The target is a WG repeat-containing protein from Bacteroidota.

Target sequence: ANYSKIGKFNEIENGLALVKSIVGTYGLIDKNGKEVVPANYSKIGKFNEIENGLALVKSIVGTYGFIDKKGNEIIEPIYSLKQIESKQYKIVEK

Starting sequence of the minibinder: SERRRRILAFARREGYRVLREAKEEEGRSSASREERERAVRRRLEEIARRYDVPPEAVDAVAERYASLN

Predicted starting complex, target first:
Amino acid sequence: ANYSKIGKFNEIENGLALVKSIVGTYGLIDKNGKEVVPANYSKIGKFNEIENGLALVKSIVGTYGFIDKKGNEIIEPIYSLKQIESKQYKIVEK
Amino acid sequence: SERRRRILAFARREGYRVLREAKEEEGRSSASREERERAVRRRLEEIARRYDVPPEAVDAVAERYASLN
């Protein structure tokens, strides 16, 4: 994959480095260069800051959700920041 | 909400593709920053009309491109 920037490993999560695409979106790669989280997000937060085991992500259209360490969108990124702050999301959504 | 999901889907599929193609072509073009931004917006508007996507989806993706310049 063609990244414009590769961050330091172990800052967001052990074994992972933040990467930035040519269109300014962020993803995560492992030490072998494998894309664990596709570069689809305008922002990826640190894991465990808001929900245990999850990182807050911001979509390219400015809405928020959460991913796990494998890149699964546990909370689909369709929420406003206010909805995140007031916990107007459910982790076990059907 | 369903509206937000439709905006996100547009952005992830068509929006991302348009932005990537525009960035990849910048080195081959003499177009000014403003000309490139207008071309991207026009292309997004054409695609959004074809798929009946809410108009704020175009704004969100176009603003992403502008932020890269």
């Amino acid at each position: 994959a063609n990244y414009s920037k590769i961050g330091k490993f172990n800052e967001i999560e052990n074994g992972l480095a933040l990467v930035k695409s040519i269109v300014g979106t962020y993803g995560l790669i492992d030490k072998n260069g494998k894309e664990v989280v596709p570069a689809n997000y305008s922002k990826i937060g640190k894991f465990n800051e808001i929900e245990n085991g999850l990182a807050l992500v911001k979509s390219i259209v400015g809405t928020y959700g959460f991913i796990d360490k494998k890149g699964n969108e546990i909370i689909e990124p369709i929420y406003s920041l206010k909805q995140i702050e007031s916990k107007q999301y459910k982790i076990v959504e059907k | 909400s369903e509206r937000r999901r439709r905006i996100l889907a547009f952005a992830r599929r068509e929006g991302y593709r348009v932005l990537r193609e525009a960035k990849e072509e910048e080195g081959r073009s003499s177009a000014s920053r403003e000309e490139r931004e207008r071309a991207v917006r026009r292309r997004l508007e054409e695609i959004a009309r074809r798929y009946d996507v809410p108009p704020e989806a175009v704004d969100a993706v176009a603003e992403r491109y502008a932020s890269l310049n």

All structures and changes in binding described here are computed predictions, and none has been measured.

## Design 1: E56F

Problem: The starting binder is our reference, the design to beat. What happens when E56F puts an aromatic ring in place of a glutamate on its third helix?

Solution: The mutation is predicted to be deleterious. E56 has no stable contact with the target, yet with F56 the binder cannot be placed with confidence. The contacts do not explain this loss.

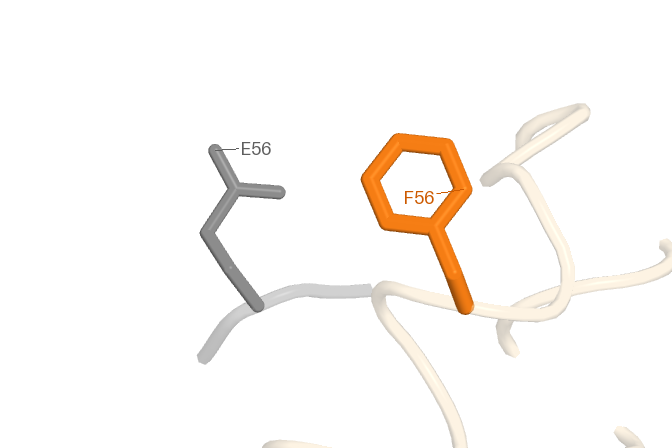
E56F is overlaid on the reference pose, old side chain gray and new orange, with no target residue (blue in close-ups) near enough to be drawn. Here and below, any dashes link polar atoms that lie close in one sampled model; the text goes by what most predictions agree on, which may be fewer bonds.

## Design 2: K23S

Problem: Can the binder's first helix make do with a small polar side chain, as in K23S?

Solution: This is a predicted loss. K23 packs against the target's loop residues I22 and V23, whereas serine only grazes them. Lysine's long hydrocarbon stem probably covers this nonpolar patch in a way that serine cannot.

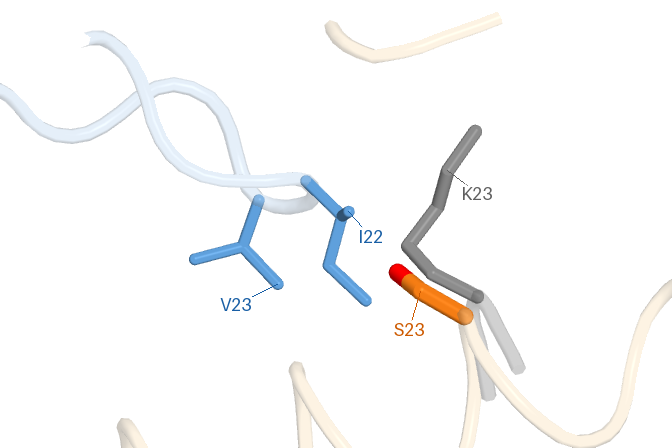
K23S is shown beside target I22 and V23.

## Design 3: R5H

Problem: Near the start of the first helix, R5H trades arginine for histidine. How does the binder fare?

Solution: The trade is computed to be unfavorable. R5 lies against target E76 and I78 and forms a salt bridge with E76, while the histidine design has no reliable pose. Histidine, shorter and mostly uncharged, may be unable to engage this loop.

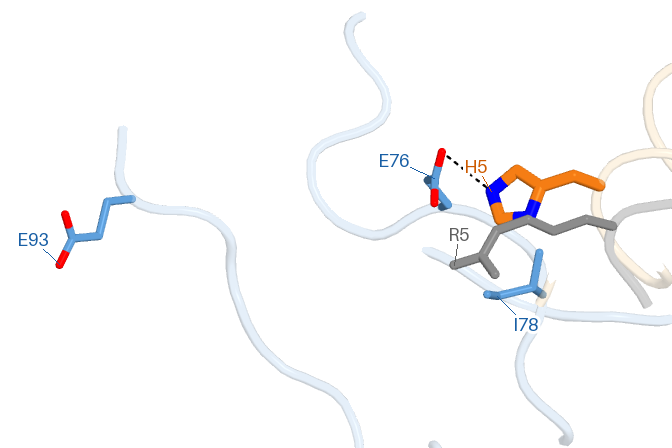
R5H appears with target E76, I78 and E93.

## Design 4: R4V and I7F

Problem: What if the first helix takes two hydrophobic mutations together, R4V and I7F?

Solution: The pair gives a large predicted loss. In the reference, R4 rests on target I78 and hydrogen bonds to its backbone and to target Q83, while binder I7 meets target V61. The new design has no dependable pose, and this comparison alone cannot divide the blame.

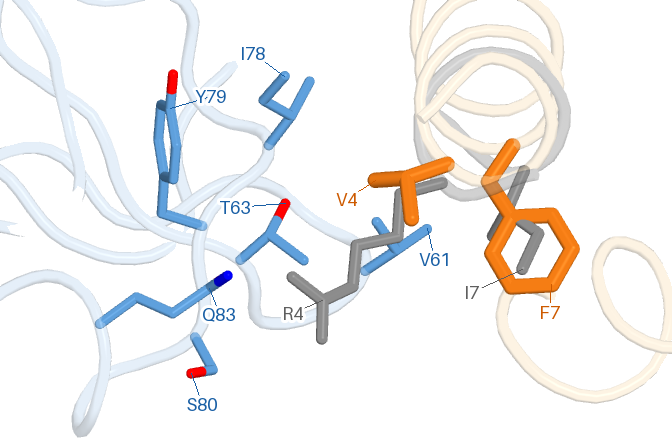
R4V and I7F are shown among target V61, T63, I78, Y79, S80 and Q83.

## Design 5: A60E

Problem: How does the binder's third helix take A60E, which replaces a methyl group with an acidic side chain?

Solution: A60E is predicted to be deleterious. The alanine sits against target V61, and with glutamate the binder's placement becomes uncertain. A larger, charged group plausibly suits this nonpolar spot poorly, since burying a charge means stripping away its water.

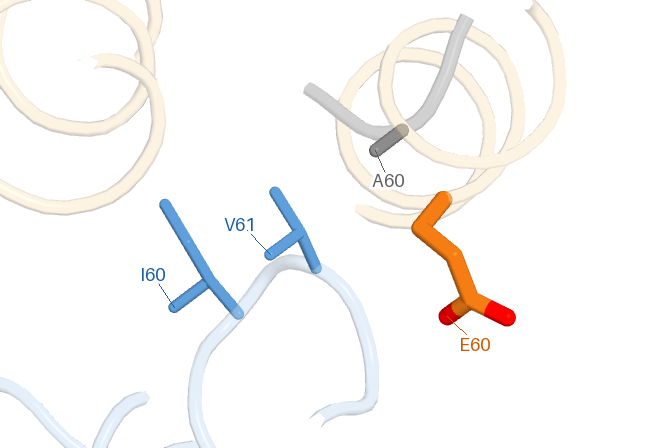
A60E is drawn next to target I60 and V61.

## Design 6: I7F

Problem: What does I7F do on its own, with the binder's R4 left in place?

Solution: It is computed to be strongly unfavorable. Where I7 packed against target V61, phenylalanine leaves no trustworthy pose, perhaps because its rigid ring does not fit. I7F is thus enough to produce a large loss like that of design 4, and the effect of R4V remains unknown.

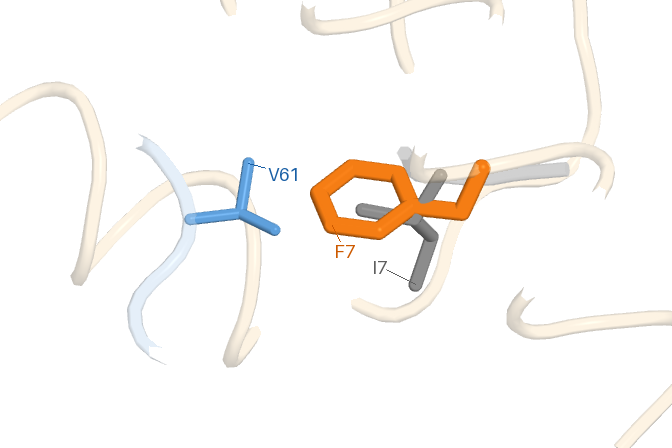
I7F is shown with target V61.

## Design 7: E56F and R64Q

Problem: E56F returns, now joined on the third helix by R64Q. What do you expect of the combination?

Solution: The result is a predicted gain, and both mutations enter the reference. R64 hydrogen bonds to the backbone of target G24, whereas Q64 bonds to the backbones of both V23 and G24. F56 only brushes target V61, and binder K23 loses its packing against target V23.

Because E56F alone was unfavorable, R64Q is the likelier source of the gain, although it is not tested alone. Glutamine's amide can both donate and accept hydrogen bonds, which may suit this stretch of backbone.

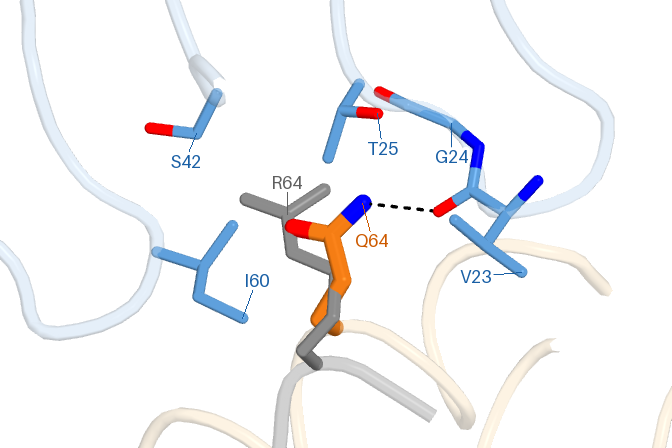
R64Q appears with target V23, G24, T25, S42 and I60.

## Design 8: R4W

Problem: Starting from this new reference, what comes of placing a bulky indole on the first helix with R4W?

Solution: R4W is predicted to be beneficial and is carried forward. In this reference R4 packs only against target I78, while W4 lies across both T63 and I78. Elsewhere, binder Y16 picks up target S21, and binder R5 loses its packing with I78. The broad ring probably covers this surface better than a flexible arginine does.

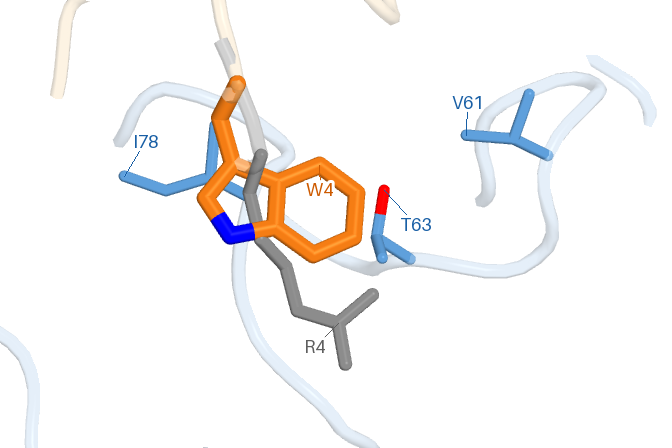
R4W is shown against target V61, T63 and I78.

## Design 9: A57L

Problem: Does it matter if a small side chain on the third helix grows, through A57L?

Solution: The mutation is predicted to be neutral, so the reference stands. L57 packs against target V61, which alanine scarcely reaches, but binder I7 loses its contact there. Binder W4 exchanges its packing for a hydrogen bond to the backbone of target I78, while binder R5 and L8 gain target I78 and T63, respectively. These shifts appear to cancel.

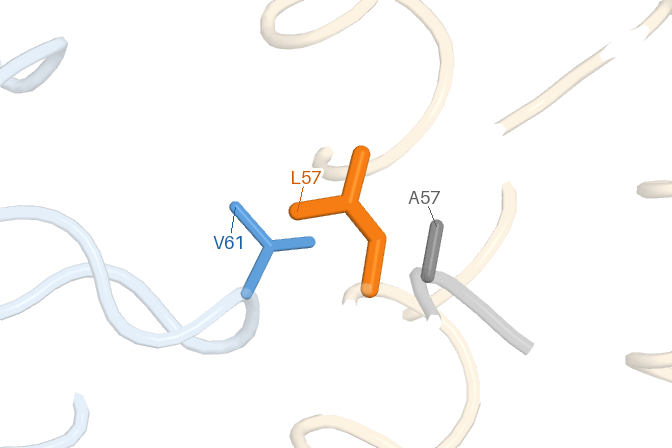
A57L is drawn beside target V61.

## Design 10: R5Y

Problem: Back on the first helix, how does tyrosine compare with arginine in R5Y?

Solution: There is no clear predicted gain or loss, and R5 stays. In the current reference R5 only skims target E76, whereas Y5 hydrogen bonds to it and packs against both E76 and I78. Set beside R5H, this suggests that reach matters more here than positive charge, though the added contacts bring no evident advantage.

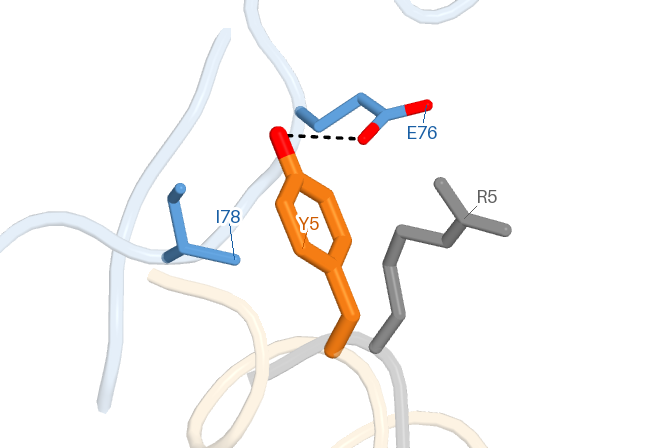
R5Y is shown with target E76 and I78.

## Design 11: K23L

Problem: Suppose the lysine on the first helix becomes a leucine, K23L. What follows?

Solution: The exchange is computed to be neutral and is not kept. K23 now makes only glancing contact with target I22 and V23. Leucine packs against V23, and binder A11 gains contact with target I60. Since leucine is tolerated and serine was not, nonpolar bulk seems to count for more than charge.

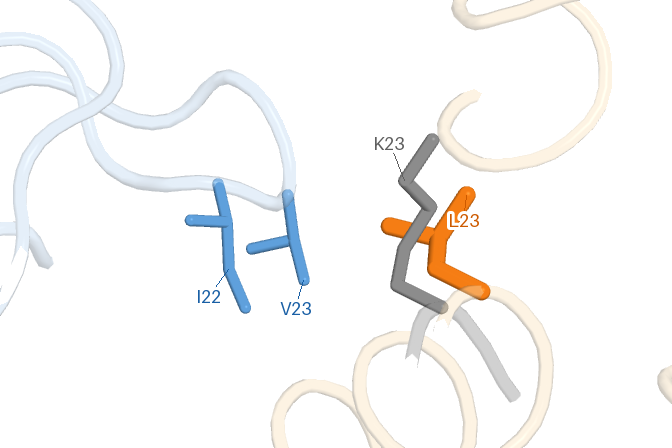
K23L appears alongside target I22 and V23.

## Design 12: A57K

Problem: What is the effect of a long, basic side chain on the third helix, introduced by A57K?

Solution: A large predicted loss results. Unlike the alanine, which hardly meets target V61, K57 packs against it and hydrogen bonds to its backbone. The binder's own V61 gains contact with target I60, while binder Y16 loses target S21.

The contacts alone do not account for so large a loss. Leucine was tolerated here, so the cost may come from holding a charge against a hydrophobic loop.

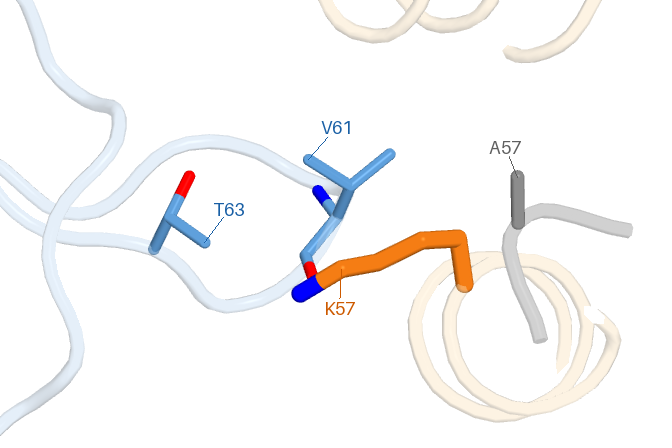
A57K is shown near target V61 and T63.

## Design 13: R12I

Problem: In the middle of the first helix, R12I swaps a charged side chain for a branched, nonpolar one. Which way does the prediction move?

Solution: It hardly moves: R12I is predicted to be neutral, and the reference keeps R12. The salt bridge to target E73 gives way to packing against target S59, I60 and V61. Binder L8 gains target T63 and I78, binder W4 trades its packing for a backbone hydrogen bond to I78, and binder I7 loses V61. The new packing may offset the missing ion pair.

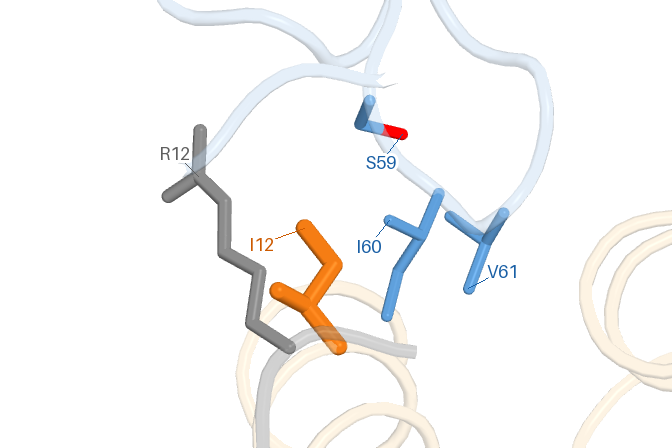
R12I is shown with target S59, I60 and V61, with the old binder overlaid on the new pose.

## Design 14: R20L and A60S

Problem: What happens when R20L on the first helix is combined with A60S on the third?

Solution: Together they are computed to be unfavorable, and the binder adopts a different pose. L20 packs against target V23, where R20 lightly touched I22 and V23. S60 has no lasting contact, so alanine's packing with target V61 is gone. That would fit a preference for a small nonpolar residue at binder position 60, but neither mutation is isolated.

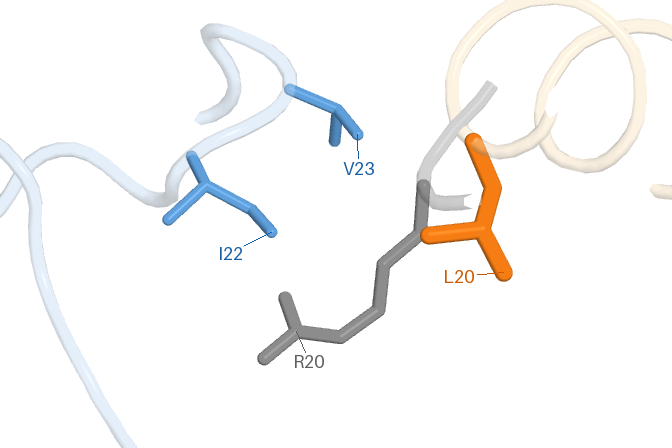
R20L is drawn with target I22 and V23.

## Design 15: R20G

Problem: And if that arginine's side chain is removed altogether, with R20G as the only mutation?

Solution: R20G is predicted to be strongly deleterious, and no convincing pose emerges. The faint contacts of R20 with target I22 and V23 hardly explain this. Glycine makes a backbone more flexible and favors helices poorly, so it may destabilize the helix that carries much of the interface.

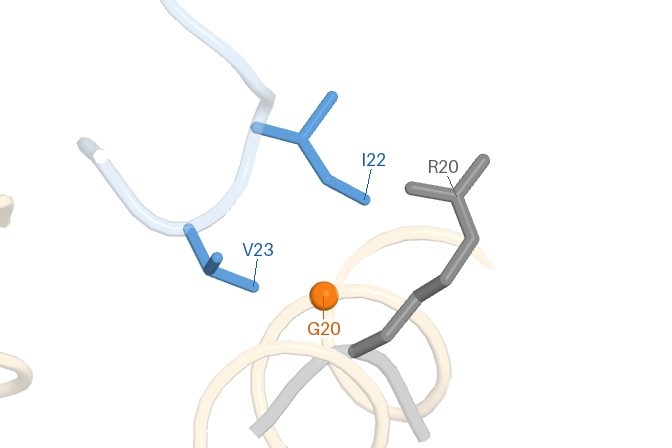
R20G is overlaid on the reference pose beside target I22 and V23.

## Design 16: Y16L

Problem: Y16L replaces an aromatic side chain on the first helix with a smaller aliphatic one. How does it compare with the reference?

Solution: It is computed to be favorable and becomes the new reference. Y16 lies against target S21 and V23, whereas L16 packs against target I60, which binder A11 now contacts too. A compact, branched side chain probably fits this hydrophobic loop residue better than a ring does.

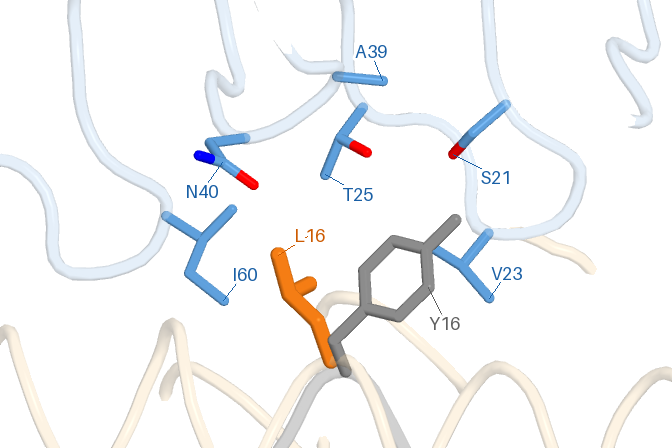
Y16L appears among target S21, V23, T25, A39, N40 and I60.

## Design 17: L16F

Problem: What about a ring without tyrosine's hydroxyl at the same position, L16F?

Solution: This brings a predicted loss, so leucine stays. F16 keeps the contact with target I60 and adds T25 and N40, but binder R12 loses its packing against N40. Both aromatic residues fare worse than leucine, which suggests that shape matters more here than touching additional residues.

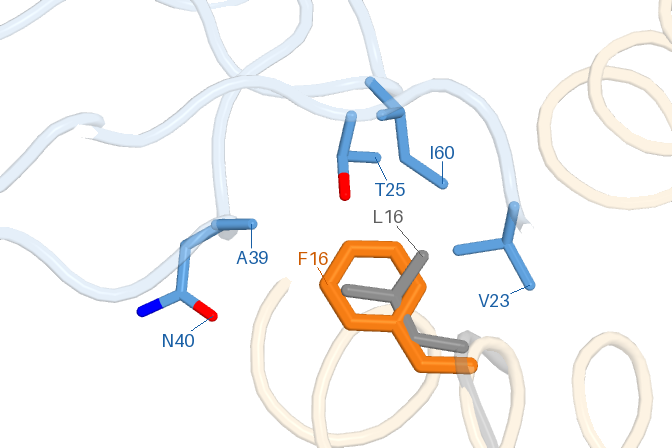
L16F is shown with target V23, T25, A39, N40 and I60.

## What the predictions favor

The best design is design 16, carrying R4W, Y16L, E56F and R64Q. It shows a large predicted gain over the start, and its interface is modelled with confidence.

Final sequence: SERWRRILAFARREGLRVLREAKEEEGRSSASREERERAVRRRLEEIARRYDVPPFAVDAVAEQYASLN

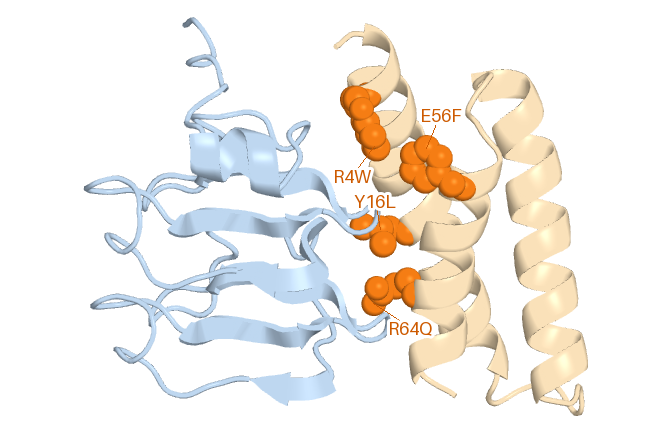
The final complex has the target in pale blue and the binder in pale orange, with side chains that differ from the start as orange spheres.

The predictions favor a binder that covers the target's hydrophobic loops with well-fitted nonpolar side chains from its first and third helices. Target I60 and V61 are met by binder I7, A11, L16 and A60, where small or branched aliphatic residues appear to suit best. A large ring is favored at binder position 4, where tryptophan spans target T63 and I78, while nearby L8 covers target P77. Binder L19, K23 and L68 cover target I22 and V23, and position 23 seems to need a substantial hydrocarbon portion.

Among polar contacts, the predictions point to glutamine at binder position 64, bonding to the backbone of target V23 and G24. F56 accompanies it with no demonstrated benefit of its own. Binder R5 and R12 form salt bridges with target E76 and E73, but tyrosine at 5 or isoleucine at 12 is predicted to serve about as well.

The predictions disfavor phenylalanine at binder position 7, aromatic rings at 16, histidine at 5, serine at 23 and glycine within the helix at 20. They also argue against lysine at 57 or glutamate at 60, both of which would bring a charge up to target V61.